Q: What surface of the target does this minibinder cover?

A: It covers a helix bearing aromatic and aliphatic side chains, plus nearby loops, on a methyltransferase family protein from Actinomycetes. All structures and binding outcomes here are computed, not measured.

Q: The target sequence is: MTEGTGRTTVPNGPNAWDGNDYQRHFDALAASGVDVHGEADFVRSYSPANVLDAGCGTGRVAIELARHGIEVYGTDLDSSMLATARQLAPEIRWTQANLAELNLGRTFDVVVMAGNVPLFTPVGTQEALVAGVARHVRPGGRLIAGFSLDRGYRITDYDAHAAAAGLTLTDRFATWERATFTDGDYAVSVHTR

The 63-residue starting binder is: SRKFGGITLNVEQLEKLLEDLAKEDGVSDEDAEELFQYLVEESDDGIIDADDVFEEFEKLLNR

Predicted complex (target, then binder):
Amino acid sequence: MTEGTGRTTVPNGPNAWDGNDYQRHFDALAASGVDVHGEADFVRSYSPANVLDAGCGTGRVAIELARHGIEVYGTDLDSSMLATARQLAPEIRWTQANLAELNLGRTFDVVVMAGNVPLFTPVGTQEALVAGVARHVRPGGRLIAGFSLDRGYRITDYDAHAAAAGLTLTDRFATWERATFTDGDYAVSVHTR
Amino acid sequence: SRKFGGITLNVEQLEKLLEDLAKEDGVSDEDAEELFQYLVEESDDGIIDADDVFEEFEKLLNR
């Protein structure tokens, strides 16, 4: 069977799911002078020995963390994203999984959700997603997430879901560069186990 | 699906990005300028969401 509709069975459109297209756009952003490693720099400020990049996409954060000598696992539901991630960094452990059902059999110093991860699950499923990733935070470890606050998932609901999973909010910033959080439309939140 | 959440551009970075994308993908200077103006007008004080840029650029390529 031909691809039928161009590059796979996914319709052409502004949000194409091909991991190679995503990586090309990421590279164009970097070439334009955009700092694309803010999340990795934020995570590294906690000096973790190991990190789970939960909702890792093509591995932008995981690969940068690994480049700095950190042990990293990446997980994403999207097989096209992971195919690109495996091409870029075959030495990193990449797992295709639904975060709500994730069980890697271990815990991490930091679990990070960069790139609006909780916003990509059906409405009403965020608590299960948060519980799934939170189970992978070691005692004394951290869950770090950044997402837009104007897309229907309230930061107070996120805090309640993290609390139900045994985590406590310890820091909140407006950006991955640690700008002071006030009442903006984006938050980077740190919860500790 | 928004794939670059939390990444933003200023106006100068947007101009550079759109110039490079337009050259690479064969988009006319006129179309690139129209898109630039649209994204700046829709921005929050000259802060542009990267996902909006790529979403709108892909729409331009597919028309």

Binder loop residue I7 rests against target L29. Does I7A show enhanced predicted affinity over the start?

A: No, diminished. The candidate has no reliable pose, so contacts cannot explain the decline, though alanine may be too short to cover this nonpolar patch.

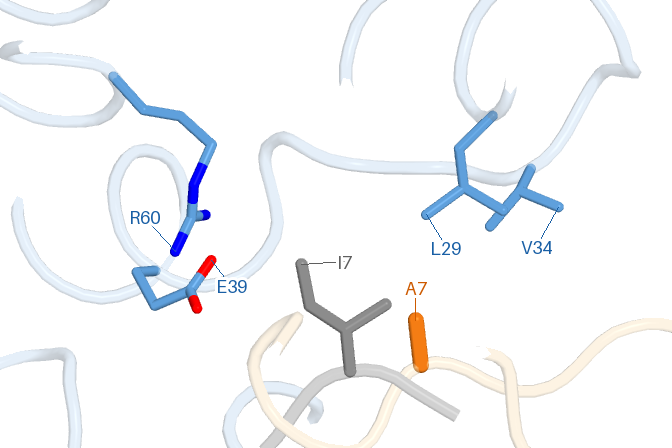
Binder substitution I7A, with the old side chain in gray, the new in orange, and target L29, V34, E39 and R60 in blue. Dashes in these pictures mark polar contacts in a single prediction; the text counts only contacts that most of the models share.

Q: Binder loop residue F4 lies against target Y22, H25, F26 and L29. Should we expect F4Y to improve binding?

A: Yes, improvement is expected, and this becomes the current lead. Tyrosine keeps the three aromatic partners and hydrogen-bonds to target H25. That bond probably outweighs the contacts with target L29 lost at binder positions 4 and 50.

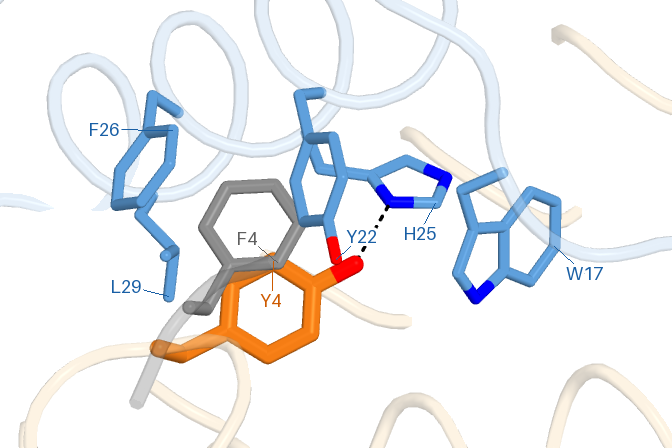
F4Y beside target W17, Y22, H25, F26 and L29.

Q: D25, in the binder's first helix, forms a salt bridge with target R24. Will D25E engage the target more strongly?

A: No, about as strongly in the prediction, so D25 stays. Glutamate makes the same bridge, suggesting that either length of acid serves.

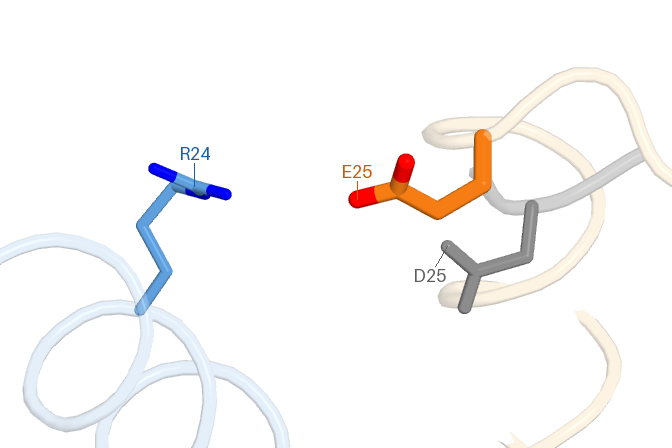
D25E beside target R24.

Q: On that helix, binder D20 grazes target S32. What is the predicted binding consequence of D20N?

A: None. Asparagine only brushes target A31 and S32, so the charge seems to matter little. The current lead is unchanged.

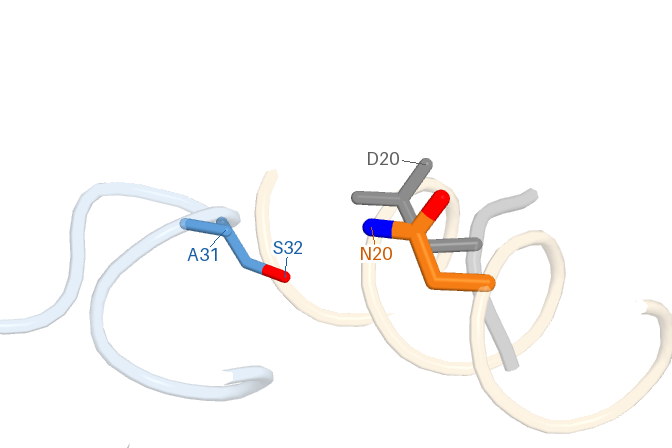
D20N with target A31 and S32.

Q: Binder Y4 hydrogen-bonds to target H25, while binder loop residue I48 has no stable contact. Does Y4F/I48F enhance predicted affinity over the current lead?

A: No, it diminishes it. The pose shifts, and F4 gains target W17 and L29 but cannot make the hydrogen bond. Binder F48 finds no partner. The missing hydroxyl is a likely cause, given the F4Y result, though I48F may contribute.

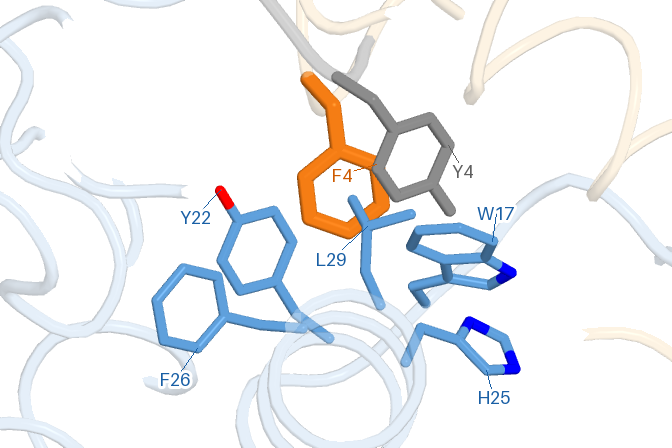
Y4F among target W17, Y22, H25, F26 and L29.

Q: The binder's Y4 ring sits against target Y22, H25 and F26. If we introduce Y4A, should we expect improvement?

A: No, expect a large decline. No dependable pose emerges, plausibly because a methyl group cannot replace a ring that anchors the loop. Y4 stays.

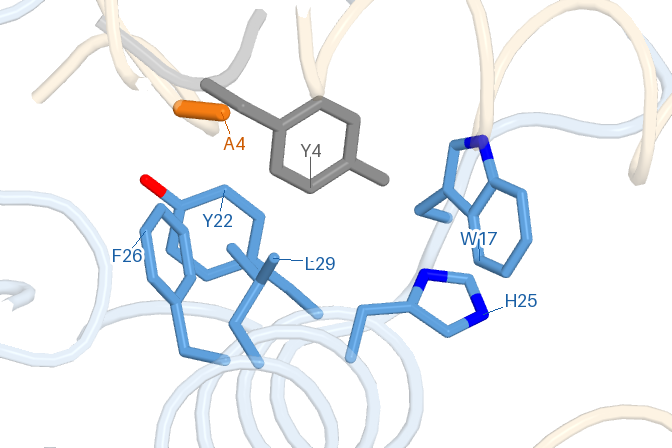
Y4A with target W17, Y22, H25, F26 and L29.

Q: In the same loop, binder R2 makes a backbone hydrogen bond with target N116 and lies against the target's like-charged R151. Binder G5 skims target E39, W176 and Y186. Will R2Q/G5V engage more strongly?

A: No, far less strongly, as modelled. The binder shifts, Q2 holds no steady contact, V5 meets target Y186, and binder E58 leaves target W17. Lost contacts at position 2 or crowding at position 5 could be responsible.

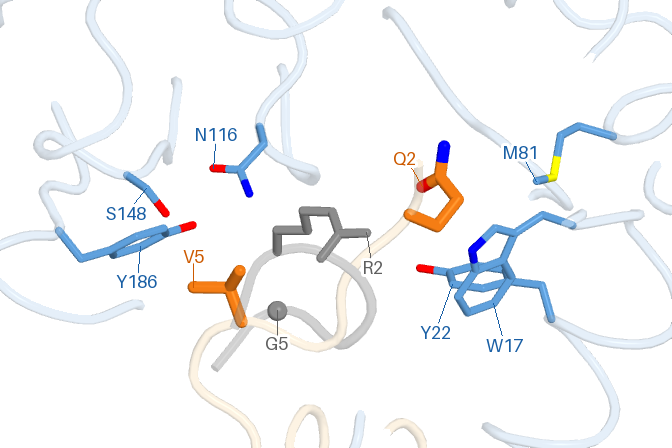
R2Q/G5V, with the old binder overlaid on the new pose, near target W17, Y22, M81, N116, S148 and Y186.

Q: Binder loop residue L9 touches target L29 and V34, and F54, in the binder's third helix, touches target H25 and L29. What word describes the predicted effect of L9S/F54H?

A: Decline, and a large one, with no trustworthy pose. Both substitutions make the cover over target L29 more polar, which probably weakens hydrophobic packing, but their effects cannot be separated.

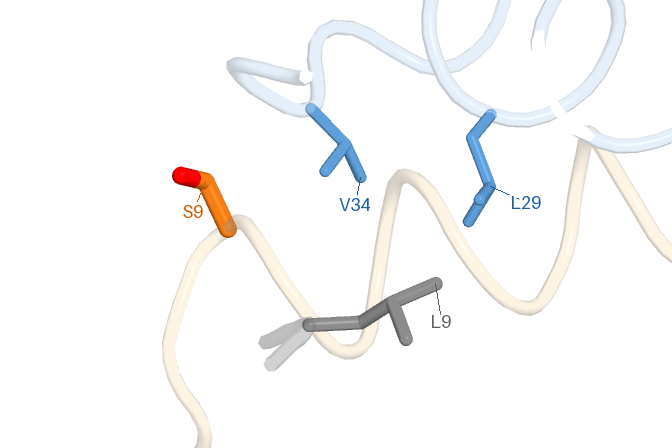
L9S, overlaid on the earlier design's pose, with target L29 and V34.

Q: Binder E24, in the first helix, just reaches target R24, while binder F54 covers target H25 and L29. Does E24D/F54W show enhanced computed affinity?

A: No, comparable, so neither is kept. D24 has no lasting contact, W54 adds target A28, and binder L17 loses target L29. The gains and losses may cancel.

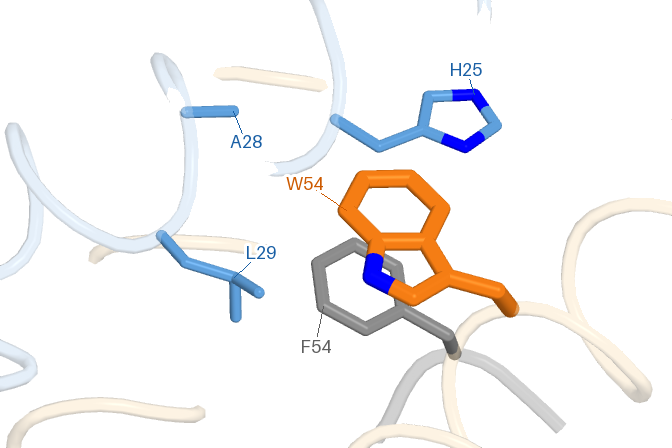
F54W beside target H25, A28 and L29.

Q: Binder G5 lightly touches target E39, W176 and Y186, and A50, in the binder's third helix, grazes target L29. Should we expect G5S/A50E to help?

A: No, expect a steep decline. The candidate cannot be placed reliably, so any reason is tentative: the loop may need glycine's flexibility, or a charge may be unwelcome beside target L29.

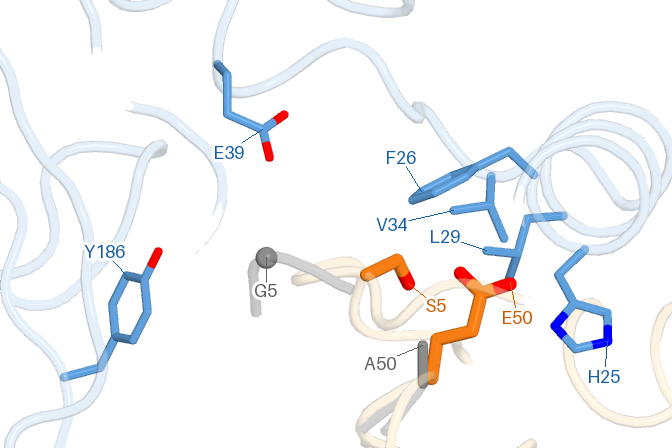
G5S/A50E, overlaid on the earlier design's pose, with target H25, F26, L29, V34, E39 and Y186.

Q: Binder R2 contacts target N116 and the positive R151, while binder loop residue D49 has no steady partner. Will R2Y/D49K let the binder engage more strongly?

A: Yes, more strongly by prediction, and both join F4Y in the current lead. Y2 settles against target F120, and K49 forms salt bridges with target D150 and D185. Relief of repulsion, aromatic packing and the new charge pairs could each contribute.

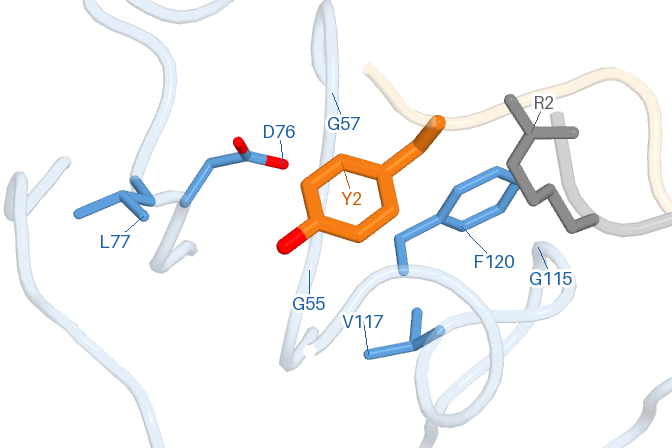
R2Y, with the old binder overlaid on the new pose, near target G55, G57, D76, L77, G115, V117 and F120.

Q: Binder D20 brushes target S32, and D51, in the binder's third helix, hydrogen-bonds to target N116. What is the predicted consequence of D20I/D51E?

A: Improvement. Both enter the current lead. I20 rests on target A31, while E51 keeps the hydrogen bond and adds a salt bridge to target R151. Nonpolar contact and glutamate's longer reach both plausibly help, but neither is isolated.

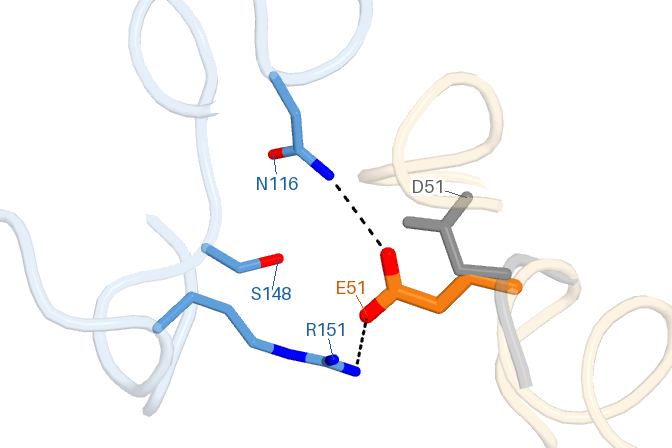
D51E with target N116, S148 and R151.

Q: Binder Y4 nestles among target Y22, H25 and F26, and E58, in the binder's third helix, leans on target W17. Does Y4W/E58I enhance predicted affinity?

A: No, affinity is predicted to fall. I58 still meets target W17, but W4 trades target H25 for L29, and binder Y2 loses its bonds to target N116 and R151. The larger ring may unsettle the loop, although E58I could share the blame.

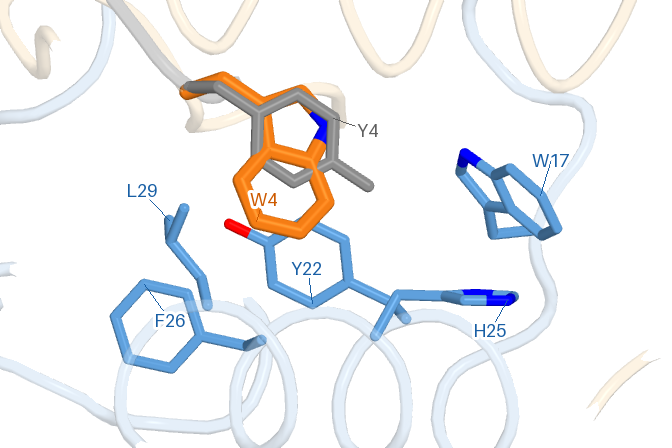
Y4W among target W17, Y22, H25, F26 and L29.

Q: Binder E51 pairs with target N116 and R151. If we introduce E51K, should the binder improve?

A: No, expect a large decline. Both interactions vanish, the pose moves, and lysine sits near the target's positive R151. Repulsion is the likely reason, consistent with both acids being accommodated here.

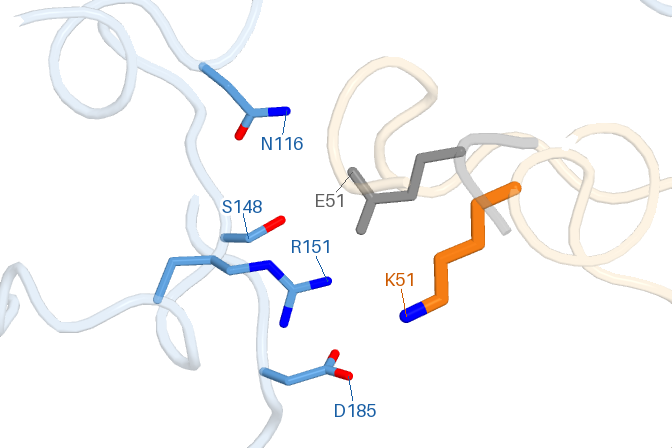
E51K with target N116, S148, R151 and D185.

Q: Binder loop residue G6 skims target W176 and Y186, and K16, in the binder's first helix, lies on target S32. Will G6M/K16Q engage more strongly?

A: No, less strongly in the prediction. M6 presses on target Y186 and Q16 keeps target S32, but hydrogen bonds from binder G5 to target Y186 and binder E51 to target N116 disappear. Replacing glycine may distort the loop, though K16Q is not ruled out.

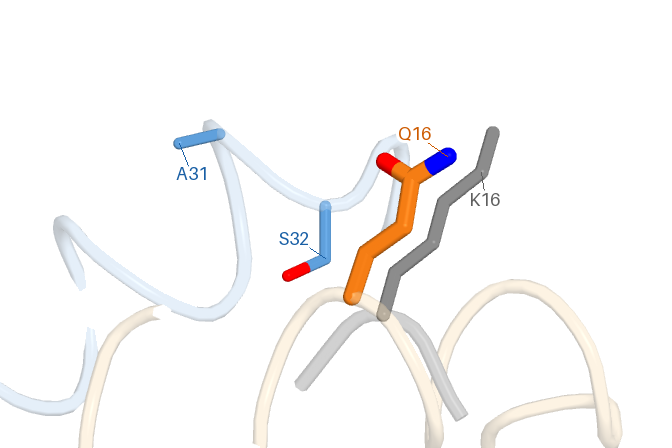
K16Q beside target A31 and S32.

Q: Binder loop residue T8 grazes target V34, and L17, in the binder's first helix, contacts target A28 and L29. What verdict sums up the predicted effect of T8I/L17M?

A: Decline. Both positions keep their partners, so local contacts do not explain it. Elsewhere, packing is gained on target A28 and L29, but binder Y2 and E51 lose hydrogen bonds to target R151 and N116 respectively, which may cost more.

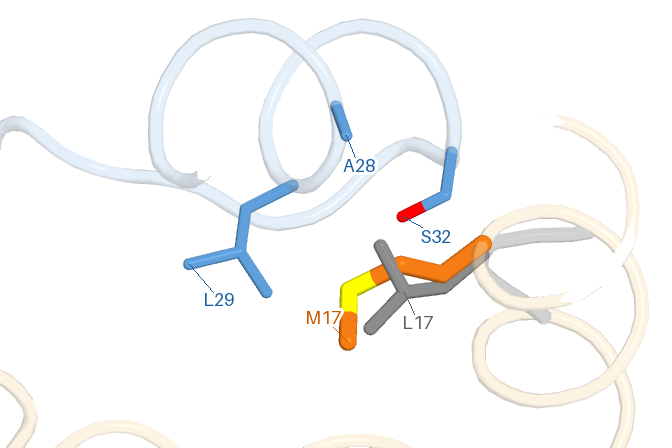
L17M with target A28, L29 and S32.

Q: Which candidate ranks best overall?

A: The one carrying R2Y/F4Y/D20I/D49K/D51E, which has a confidently modelled interface and is predicted to bind far better than the start. Its sequence is: SYKYGGITLNVEQLEKLLEILAKEDGVSDEDAEELFQYLVEESDDGIIKAEDVFEEFEKLLNR

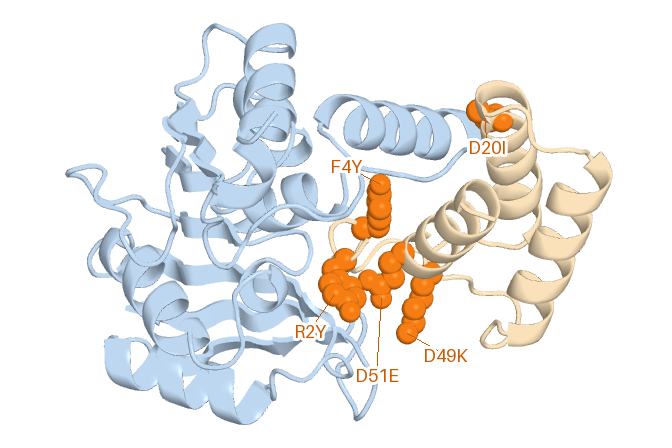
The whole final complex, with the target pale blue, the binder pale orange, and side chains that differ from the start as orange spheres.

Q: What does this target want from a binder?

A: The predictions favor tyrosine at binder position 4, packing among target Y22, H25 and F26 and hydrogen-bonding to H25. Around it, they favor substantial nonpolar side chains at binder positions 7, 9, 17 and 54, covering target F26, A28, L29 and V34.

They also favor complementary charges: acids at binder positions 51 and 25 facing target R151 and R24. Lysine at 49 near target D185, tyrosine at 2 against target F120 and isoleucine at 20 on target A31 look useful too, though each is supported only as half of a pair.

The clearest things to avoid are alanine at binder position 4 or 7 and a positive charge at 51. Paired substitutions also argue, less firmly, against replacing binder glycines 5 and 6 or bringing polar side chains up to target L29.